# Designing a minibinder for a Phyllobacteriaceae 4'-phosphopantetheinyl transferase superfamily protein

Target sequence: MKFKLSHEHRYWWPVTVAVPHPDKDKAGSFLEMSFRMQFEALPREEALALSKKLAGLEPAEAERHRYDDIVRVARDWDEDVLDENDEPIPFSAARLAAFMELSWFRLGVYRAWSSSLVGDAARKGN

Starting binder: GESPAEQFLQKLFDLVQRDYLDFFRDESKDGGKDGNPEERRRILEAMDYMLDLLLRIALALAAAQ

Backbone model:
């Protein structure tokens, strides 16, 4: 299917998380967890408004608002987000918010979304 | 396609991630106990501050495109 520009556009972007190793005999090492997350595209005006809003907040207020904004723009994750039985965890905003309490998960999602915002090839049209 | 701005942002995230992984590695060697709860809190707060700053930069760059 041809790519079409639209007012409400969603895109998939890779997320990589360094997960602290669950086995005690490997404490101090990390597992790399990879999945894809679907983000809602932000029109230029909306991205600017959000940046200005966040810049005007005290650090603690900005922290609270950035959780809300990430949870608002994230629409899905793929089948590679697995539970302890290797079964896909269905996406929901509530589940995303709960996982964002894990600092290493939060780091990976922030990095992925930030990278997707400045990824230039798709946005510049070539 | 990686722009200079994207390359710079990725480098900043590499630095934040390195410090964060070092923190988790040290915490894991200590058996999960930390001998300085205030230092732990400050390190995590600093990480969150940097993530917020980097997100704001990314949003501004996206708006300039």
């Amino acid at each position: 299917m041809k790519f079409k520009l639209s007012h409400e556009h969603r895109y998939w972007w890779p997320v990589t998380v360094a997960v602290p190793h669950p086995d005690k005999d490997k404490a101090g090492s990390f597992l790399e967890m990879s999945f894809r997350m679907q983000f809602e595209a932000l029109p230029r005006e909306e991205a600017l408004a959000l940046s200005k809003k966040l810049a005007g907040l005290e650090p603690a207020e900005a922290e609270r608002h950035r959780y809300d904004d990430i949870v608002r723009v994230a629409r899905d994750w793929d089948e590679d987000v697995l539970d302890e039985n290797d079964e896909p965890i269905p996406f929901s905003a509530a589940r995303l918010a709960a996982f964002m309490e894990l600092s290493w998960f939060r780091l990976g999602v922030y990095r992925a979304w930030s990278s997707s915002l400045v990824g230039d090839a798709a946005r510049k049209g070539n | 396609g990686e722009s200079p701005a994207e390359q710079f942002l990725q480098k900043l995230f590499d630095l934040v991630q390195r410090d964060y992984l070092d923190f988790f590695r040290d915490e894991s060697k200590d058996g999960g106990k930390d001998g300085n709860p205030e230092e732990r809190r400050r390190i995590l707060e600093a990480m969150d501050y940097m993530l917020d700053l980097l997100l704001r930069i990314a949003l501004a760059l996206a708006a300039a495109q």

All structures and binding outcomes here are computed predictions, not measurements.

## Variant 1

Does the version with F13W, L61F and A63L bind better than the starting design, our first template?

Prediction: Yes, it is the better binder and becomes the template.

On the binder's first helix, Trp13 keeps phenylalanine's packing against target Tyr110, Arg111 and Ser114, and adds a hydrogen bond to Ser114, something its ring NH makes possible. On the second helix, Phe61 still meets target Val118, while Leu63 reaches beyond target Ala47 and Leu48 to Arg44. Fuller packing and the new bond may both help, though no change is tested alone.

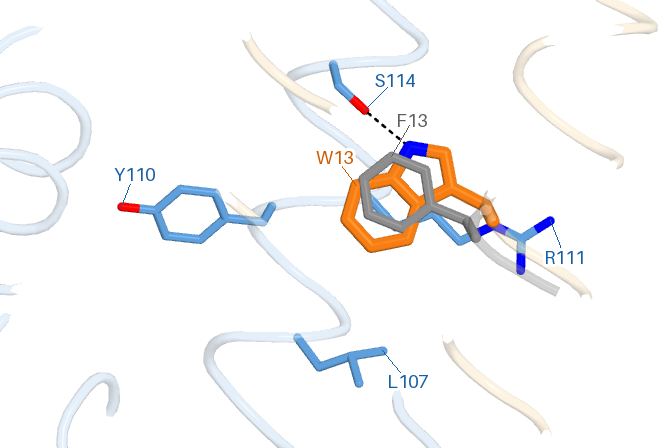
F13W beside target Tyr110, Arg111 and Ser114, with the old side chain gray, the new one orange and target residues blue. Only one of the repeated predictions is pictured each time, with dashes for its possible hydrogen bonds; the text goes by what most predictions agree on, which may be fewer bonds.

## Variant 2

Before I order W13Y, D14N and R25L, do they hurt binding?

Prediction: No, they are essentially neutral. The template stays.

Binder Tyr13, another aromatic able to donate a hydrogen bond, keeps tryptophan's partners. Asn14 replaces a salt bridge to target Arg111 with a hydrogen bond, and Leu25 trades target Gly28 and Phe30 for Pro20. Neither original charge appears essential.

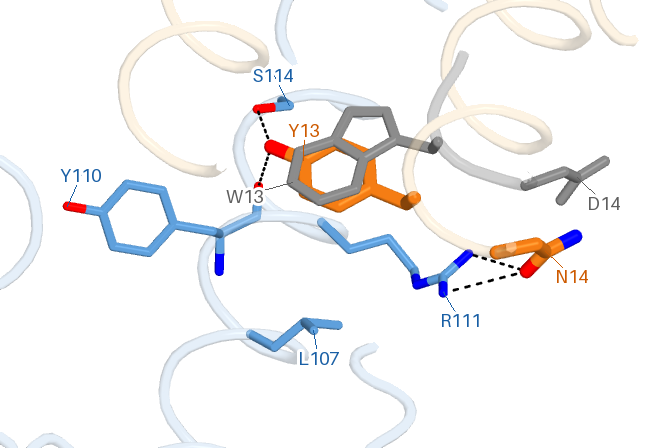
W13Y and D14N with target Tyr110, Arg111 and Ser114.

## Variant 3

Are E6D, L9R and L54M favourable or unfavourable for binding?

Prediction: Strongly unfavourable. The template stays.

The shorter binder Asp6 only grazes target Val118. Arg9 now lies against that valine, Met54 gains a backbone hydrogen bond with target Ser114, and binder Gln10 loses its bonds to target Arg111 and Ser115. Placing a charge against nonpolar Val118 is one plausible cost.

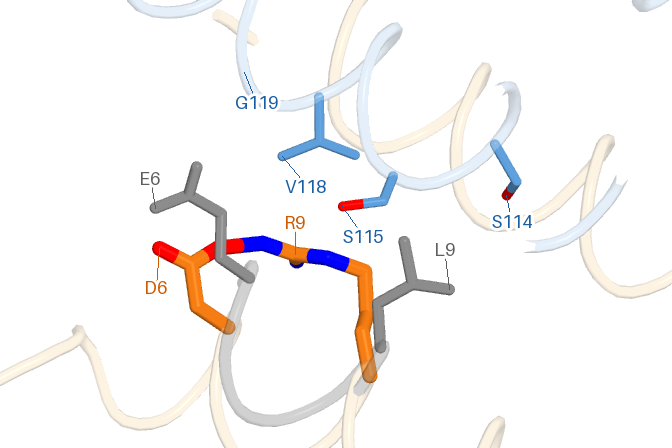
E6D and L9R near target Ser114, Ser115 and Val118.

## Variant 4

I need a binder at least as good as the template. Do L21T, L55F and L59F clear that bar?

Prediction: No, the variant falls short and is dropped.

Binder Thr21 keeps target Phe30 but loses Ala18. In the second helix, Phe55 exchanges target Leu54 and Ser114 for Tyr110, and Phe59 exchanges Ala47 for Trp113. Two rigid rings a turn apart may fit between the target's helices less well than leucines, although the smaller, more polar threonine could also be responsible.

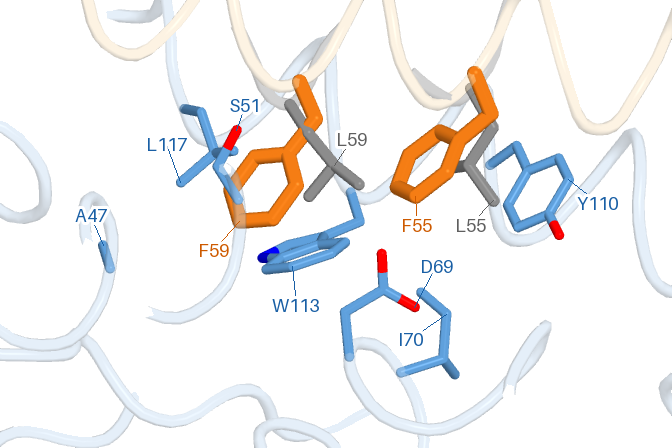
L55F and L59F near target Tyr110, Trp113 and Leu117, with the old binder laid onto the new pose.

## Variant 5

Does the version with M47F, L55I and L63Y bind better than the template?

Prediction: No, it is a poorer binder, so the template stays.

Binder Met47 rested on target Ser103 and Arg106, whereas Phe47 finds no lasting partner. Ile55 shifts from target Leu54 to Tyr110, and Tyr63 gives up Leu48 while hydrogen bonding to the backbone of Leu42. Binder Arg56 also leaves target Leu54 and Ala55. Several contacts weaken together, with no clear culprit.

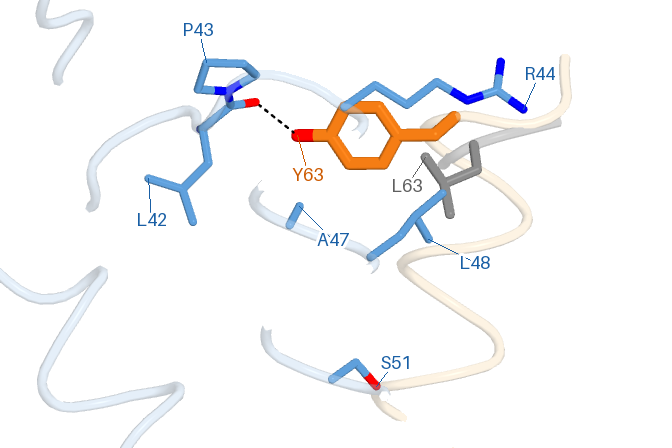
L63Y among target Leu42, Arg44, Ala47 and Leu48.

## Variant 6

Would A5F, E6L and D48S hurt binding?

Prediction: Yes, binding suffers badly. The template stays.

Binder Phe5 and Leu6 both sit against target Val118, a reasonable nonpolar match. Asp48, in the second helix, formed salt bridges with target Arg66 and Arg106; uncharged Ser48 offers only a hydrogen bond to Glu63. Losing that charge pairing is the likeliest explanation.

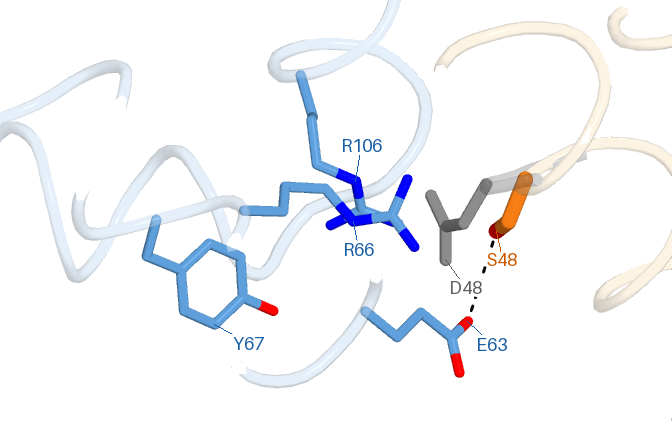
D48S with target Glu63, Arg66 and Arg106.

## Variant 7

Are L51F, L55T and Q65L favourable or unfavourable?

Prediction: Neither; they look neutral, and the template stays.

Binder Phe51 covers the same target residues as leucine: Arg106, Leu107 and Tyr110. The smaller Thr55 holds target Leu54 and Trp113 but loses Ser114, and terminal Leu65 adds Ala122 to its contact with Ala121. Positions 51 and 55 seem to allow some variety of shape.

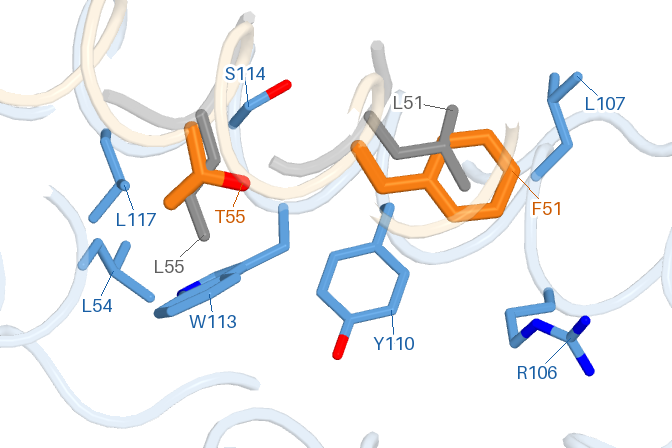
L51F and L55T facing target Leu54, Leu107, Tyr110 and Trp113.

## Variant 8

Does a variant with D14N, Q17N and F61Y at least match the template?

Prediction: No, it falls far short and is dropped.

Binder Gln17 packed against target Leu107 and hydrogen bonded to Arg111; asparagine, one carbon shorter, scarcely reaches either. Asn14 trades its salt bridge for a hydrogen bond, Tyr61 stays on target Val118, and binder Gln10 loses its hydrogen bonds. Since variant 2 tolerated D14N, the shortening at position 17 is the leading suspect.

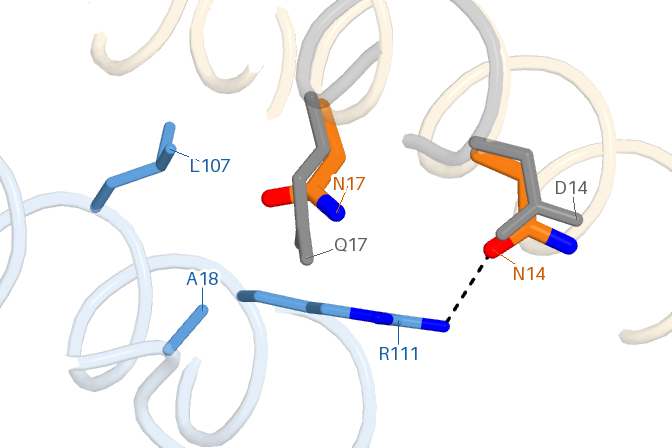
Q17N and D14N near target Leu107 and Arg111.

## Variant 9

Is the version with E27M, K29S and D48E a better binder than the template?

Prediction: No, it is a much poorer one. The template stays.

Binder position 27 makes no steady contact either way. Ser29 loses lysine's contact with target Gly28, but the neutral variants 2 and 7 lost that too. Glu48 keeps the salt bridge to target Arg106 while merely packing against Arg66. This suggests that aspartate's length matters as well as its charge.

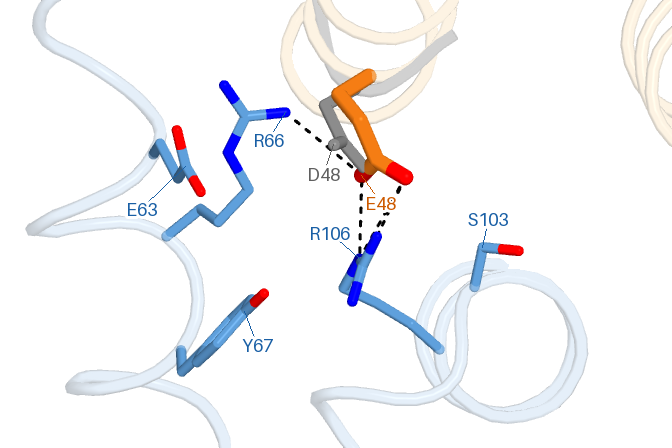
D48E with target Arg66 and Arg106.

## Variant 10

Before E6V, L9I and L44P go on the order sheet, do they hurt binding?

Prediction: Yes, severely. The template stays.

Binder Val6 and Ile9 both meet target Val118, Pro44 loses leucine's light touch on target Ser103, and binder Trp13 no longer hydrogen bonds to target Ser114. The cost may be structural: proline lacks the backbone NH that helices rely on, and valine forms helices less readily than glutamate.

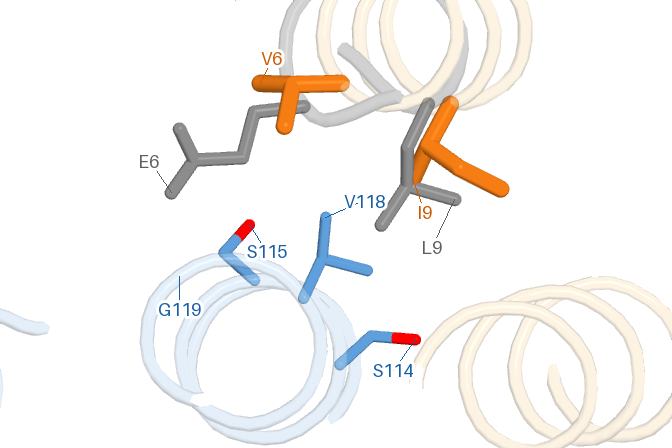
E6V and L9I near target Ser115 and Val118.

## Variant 11

Are E6Y, L44S and M47F favourable or unfavourable for binding?

Prediction: Neither; the variant is level with the template, which stays.

Binder Tyr6 spreads from target Val118 onto the target's Trp13, Ser115 and Gly119. Ser44 and Phe47 both lose touch with the target, so gains and losses may cancel. Neither Glu6 nor Leu44 looks indispensable, which points to proline or Ile9 as possible problems in variant 10.

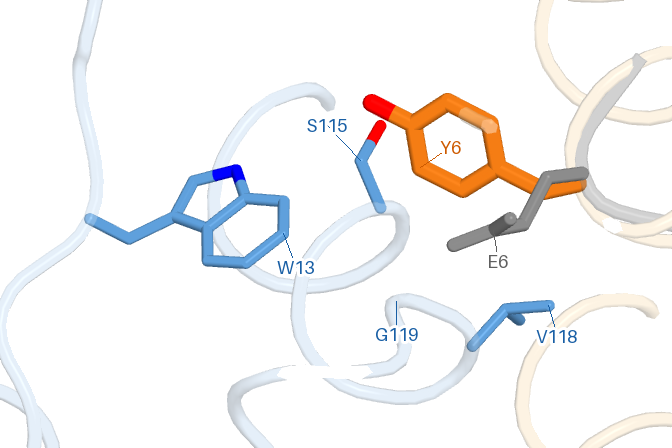
E6Y against target Trp13, Ser115, Val118 and Gly119.

## Variant 12

The bar is binding as well as the template. Do Q17W, K29M and R56I clear it?

Prediction: No, they miss by a wide margin and are dropped.

Binder Trp17 packs against target Ala18, Leu107 and Arg111 but loses the hydrogen bond to Arg111, and binder Gln10 loses its bonds too. Met29 stays on target Gly28, while Ile56 keeps Leu54 and loses Ala55. Together with variant 8, this suggests that position 17 needs both reach and a hydrogen bond acceptor.

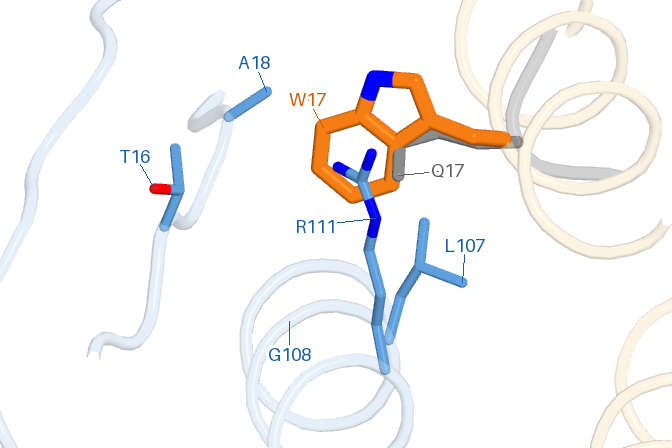
Q17W near target Ala18, Leu107 and Arg111.

## Variant 13

Does the version with L21Y, L51I and L55M bind better than the template?

Prediction: No, they are on par. The template stays.

Binder Tyr21 retains both strand contacts, target Ala18 and Phe30. Ile51 keeps target Leu107 and Tyr110 but leaves Arg106, and flexible Met55 swaps Leu54 for Tyr110. All three still offer substantial nonpolar surface, which may be what these sites chiefly require.

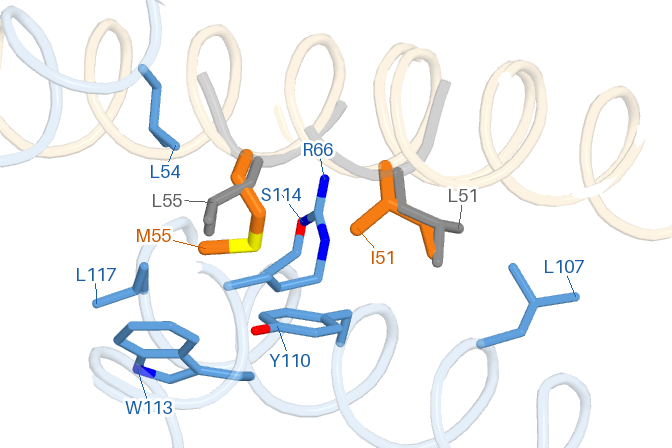
L51I and L55M facing target Leu107, Tyr110 and Trp113.

## Variant 14

Would D48E, L51K and L63I hurt binding?

Prediction: Yes, binding suffers greatly. The template stays.

No reliable bound arrangement emerges, so the new contacts are unknown. Binder Lys51 would put a positive charge where leucine met target Leu107 and Tyr110, next to positive Arg106. D48E was already suspect in variant 9, and Ile63 alters the shape facing target Ala47 and Leu48. Any of these could contribute.

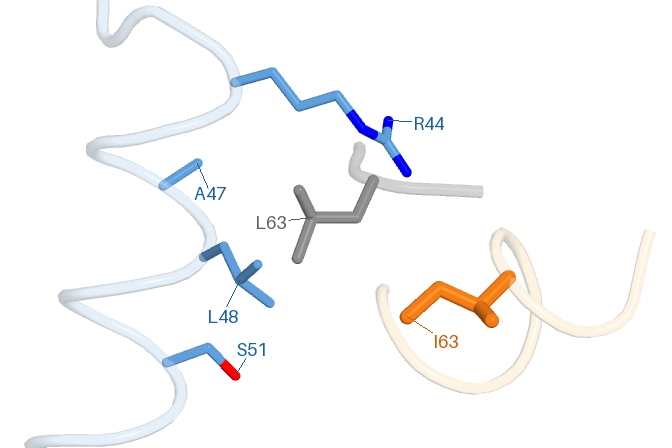
L63I near target Arg44, Ala47 and Leu48, with the variant laid onto the template's pose.

## Variant 15

Are F24L, L63Y and Q65F favourable or unfavourable?

Prediction: Neither; they appear neutral. The template stays.

Binder Leu24 keeps target Phe30 and Trp104, losing only Ser103. Tyr63 again trades target Leu48 for a bond to the Leu42 backbone, and terminal Phe65 leaves Ala121. Each change in variant 5 except L55I has now appeared in a neutral variant, so that change or the combination may explain its predicted decline.

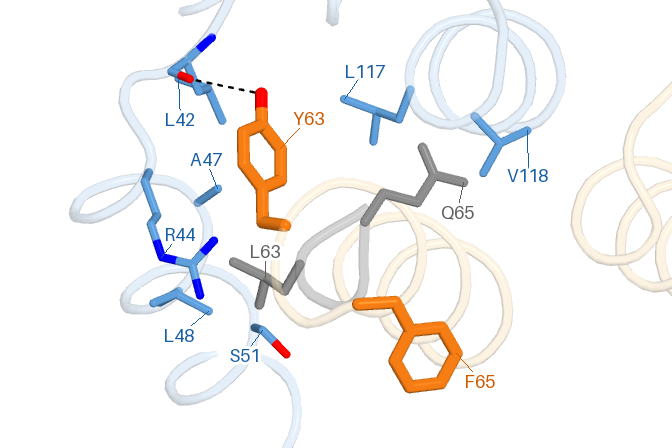
L63Y and Q65F with target Leu42, Arg44, Ala47 and Val118.

## Variant 16

Does a variant with A5P, A58I and Q65K bind at least as well as the template?

Prediction: No, it falls far short and is dropped.

The bound arrangement is too uncertain to read contacts from. Binder Ala58 lies against target Ser114, where isoleucine may be too bulky. Pro5 could disturb the start of the first helix, and Lys65 adds a charge near target Ala121. These explanations remain untested.

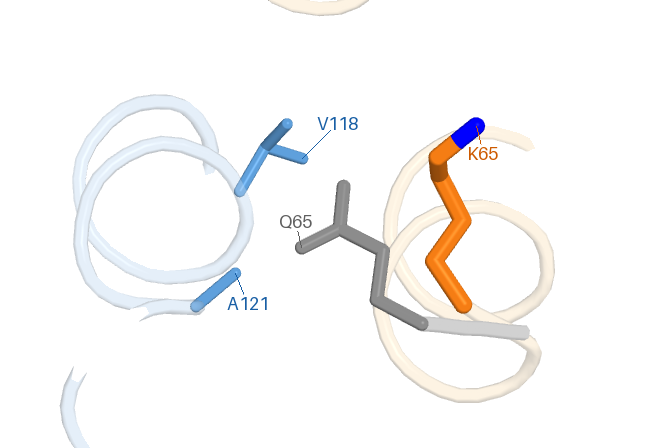
Q65K near target Val118 and Ala121, with the variant laid onto the template's pose.

## Variant 17

Is the version with D14Y, F24L and L55V a better binder than the template?

Prediction: No, the two are about equal. The template stays.

Binder Tyr14 abandons target Arg111, Leu24 still meets Phe30 and Trp104, and Val55 rests on Tyr110 and Trp113. Binder Gln10 also loses its hydrogen bonds, so their loss alone probably does not explain variants 3, 8 and 12. Gln17 keeps its bond to Arg111, consistent with it being the more important partner.

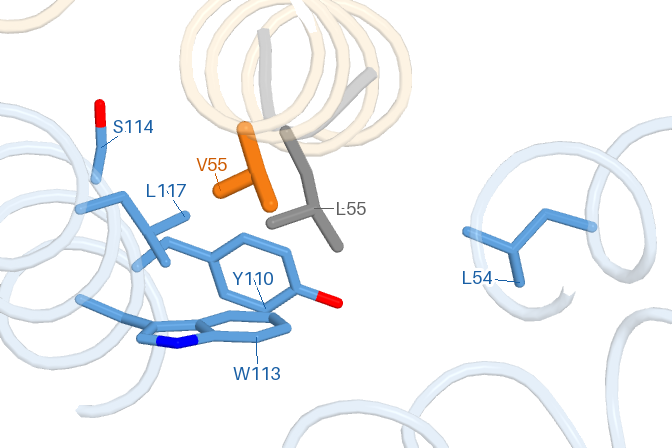
L55V near target Tyr110 and Trp113.

## Variant 18

Before I order Q7R, L51I and R56A, do they hurt binding?

Prediction: No, they actually help, and this variant becomes the template.

Binder position 7 has no lasting target contact before or after. Ile51 holds target Leu107 and Tyr110 but leaves Arg106, as in the neutral variant 13. Ala56 keeps arginine's packing on target Leu54 and Ala55 and gains a backbone hydrogen bond with Ser51. Binder Tyr49 now reaches target Glu58, while Gln17 slips off Leu107. A small residue at 56 may let the helix settle more snugly, though the change is not isolated.

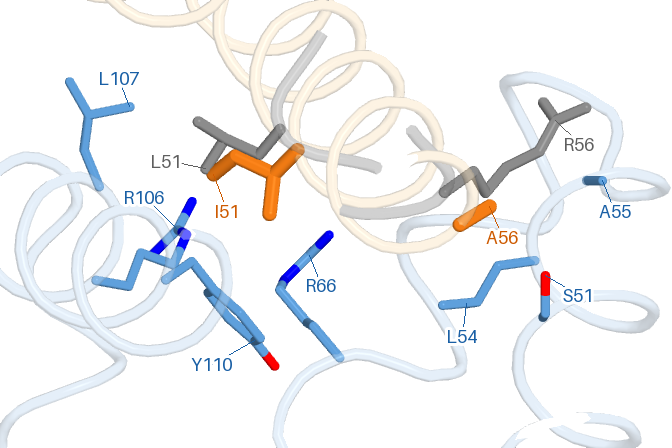
L51I and R56A with target Ser51, Leu54, Ala55, Leu107 and Tyr110.

## The best design

Variant 18 carries F13W, L61F, A63L, Q7R, L51I and R56A. It is predicted to bind far better than the starting design, with a confidently modelled interface.

Final binder: GESPAERFLQKLWDLVQRDYLDFFRDESKDGGKDGNPEERRRILEAMDYMIDLLLAIALAFALAQ

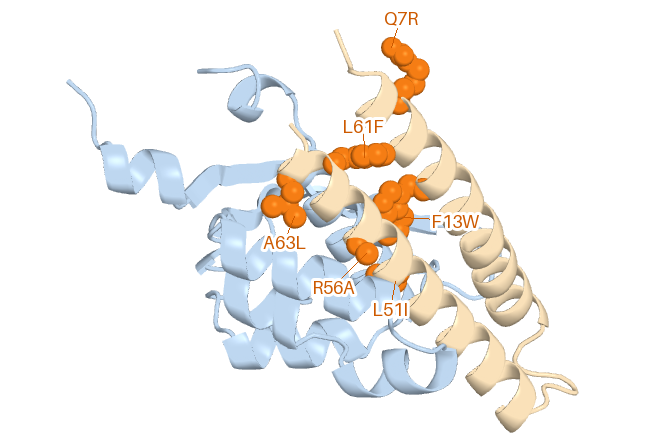
The final complex, with the target pale blue, the binder pale orange and side chains that differ from the start as orange spheres.

## What this target wants from a binder

Because changes came in groups, these preferences are inferences. On the binder's first helix, the predictions favor tryptophan or tyrosine at 13, against target Tyr110, Arg111 and Ser114, and glutamine at 17, bonded to Arg111. Leucine or an aromatic residue at 21 and 24 covers target Phe30.

On the second helix, they favor aspartate at 48, paired with target Arg66 and Arg106. Nonpolar residues at 51, 55 and 59 cover the surface formed by target Leu107, Tyr110, Trp113 and Leu117, with some freedom of shape at 51 and 55. Alanine suits 56 and 58, phenylalanine at 61 meets target Val118, and leucine or tyrosine at 63 reaches target Arg44.

The predictions argue against replacing binder Gln17 or Asp48, even with close relatives. They also discourage positive charges at 9 or 51, extra bulk at 58, phenylalanines at both 55 and 59, and proline in either helix.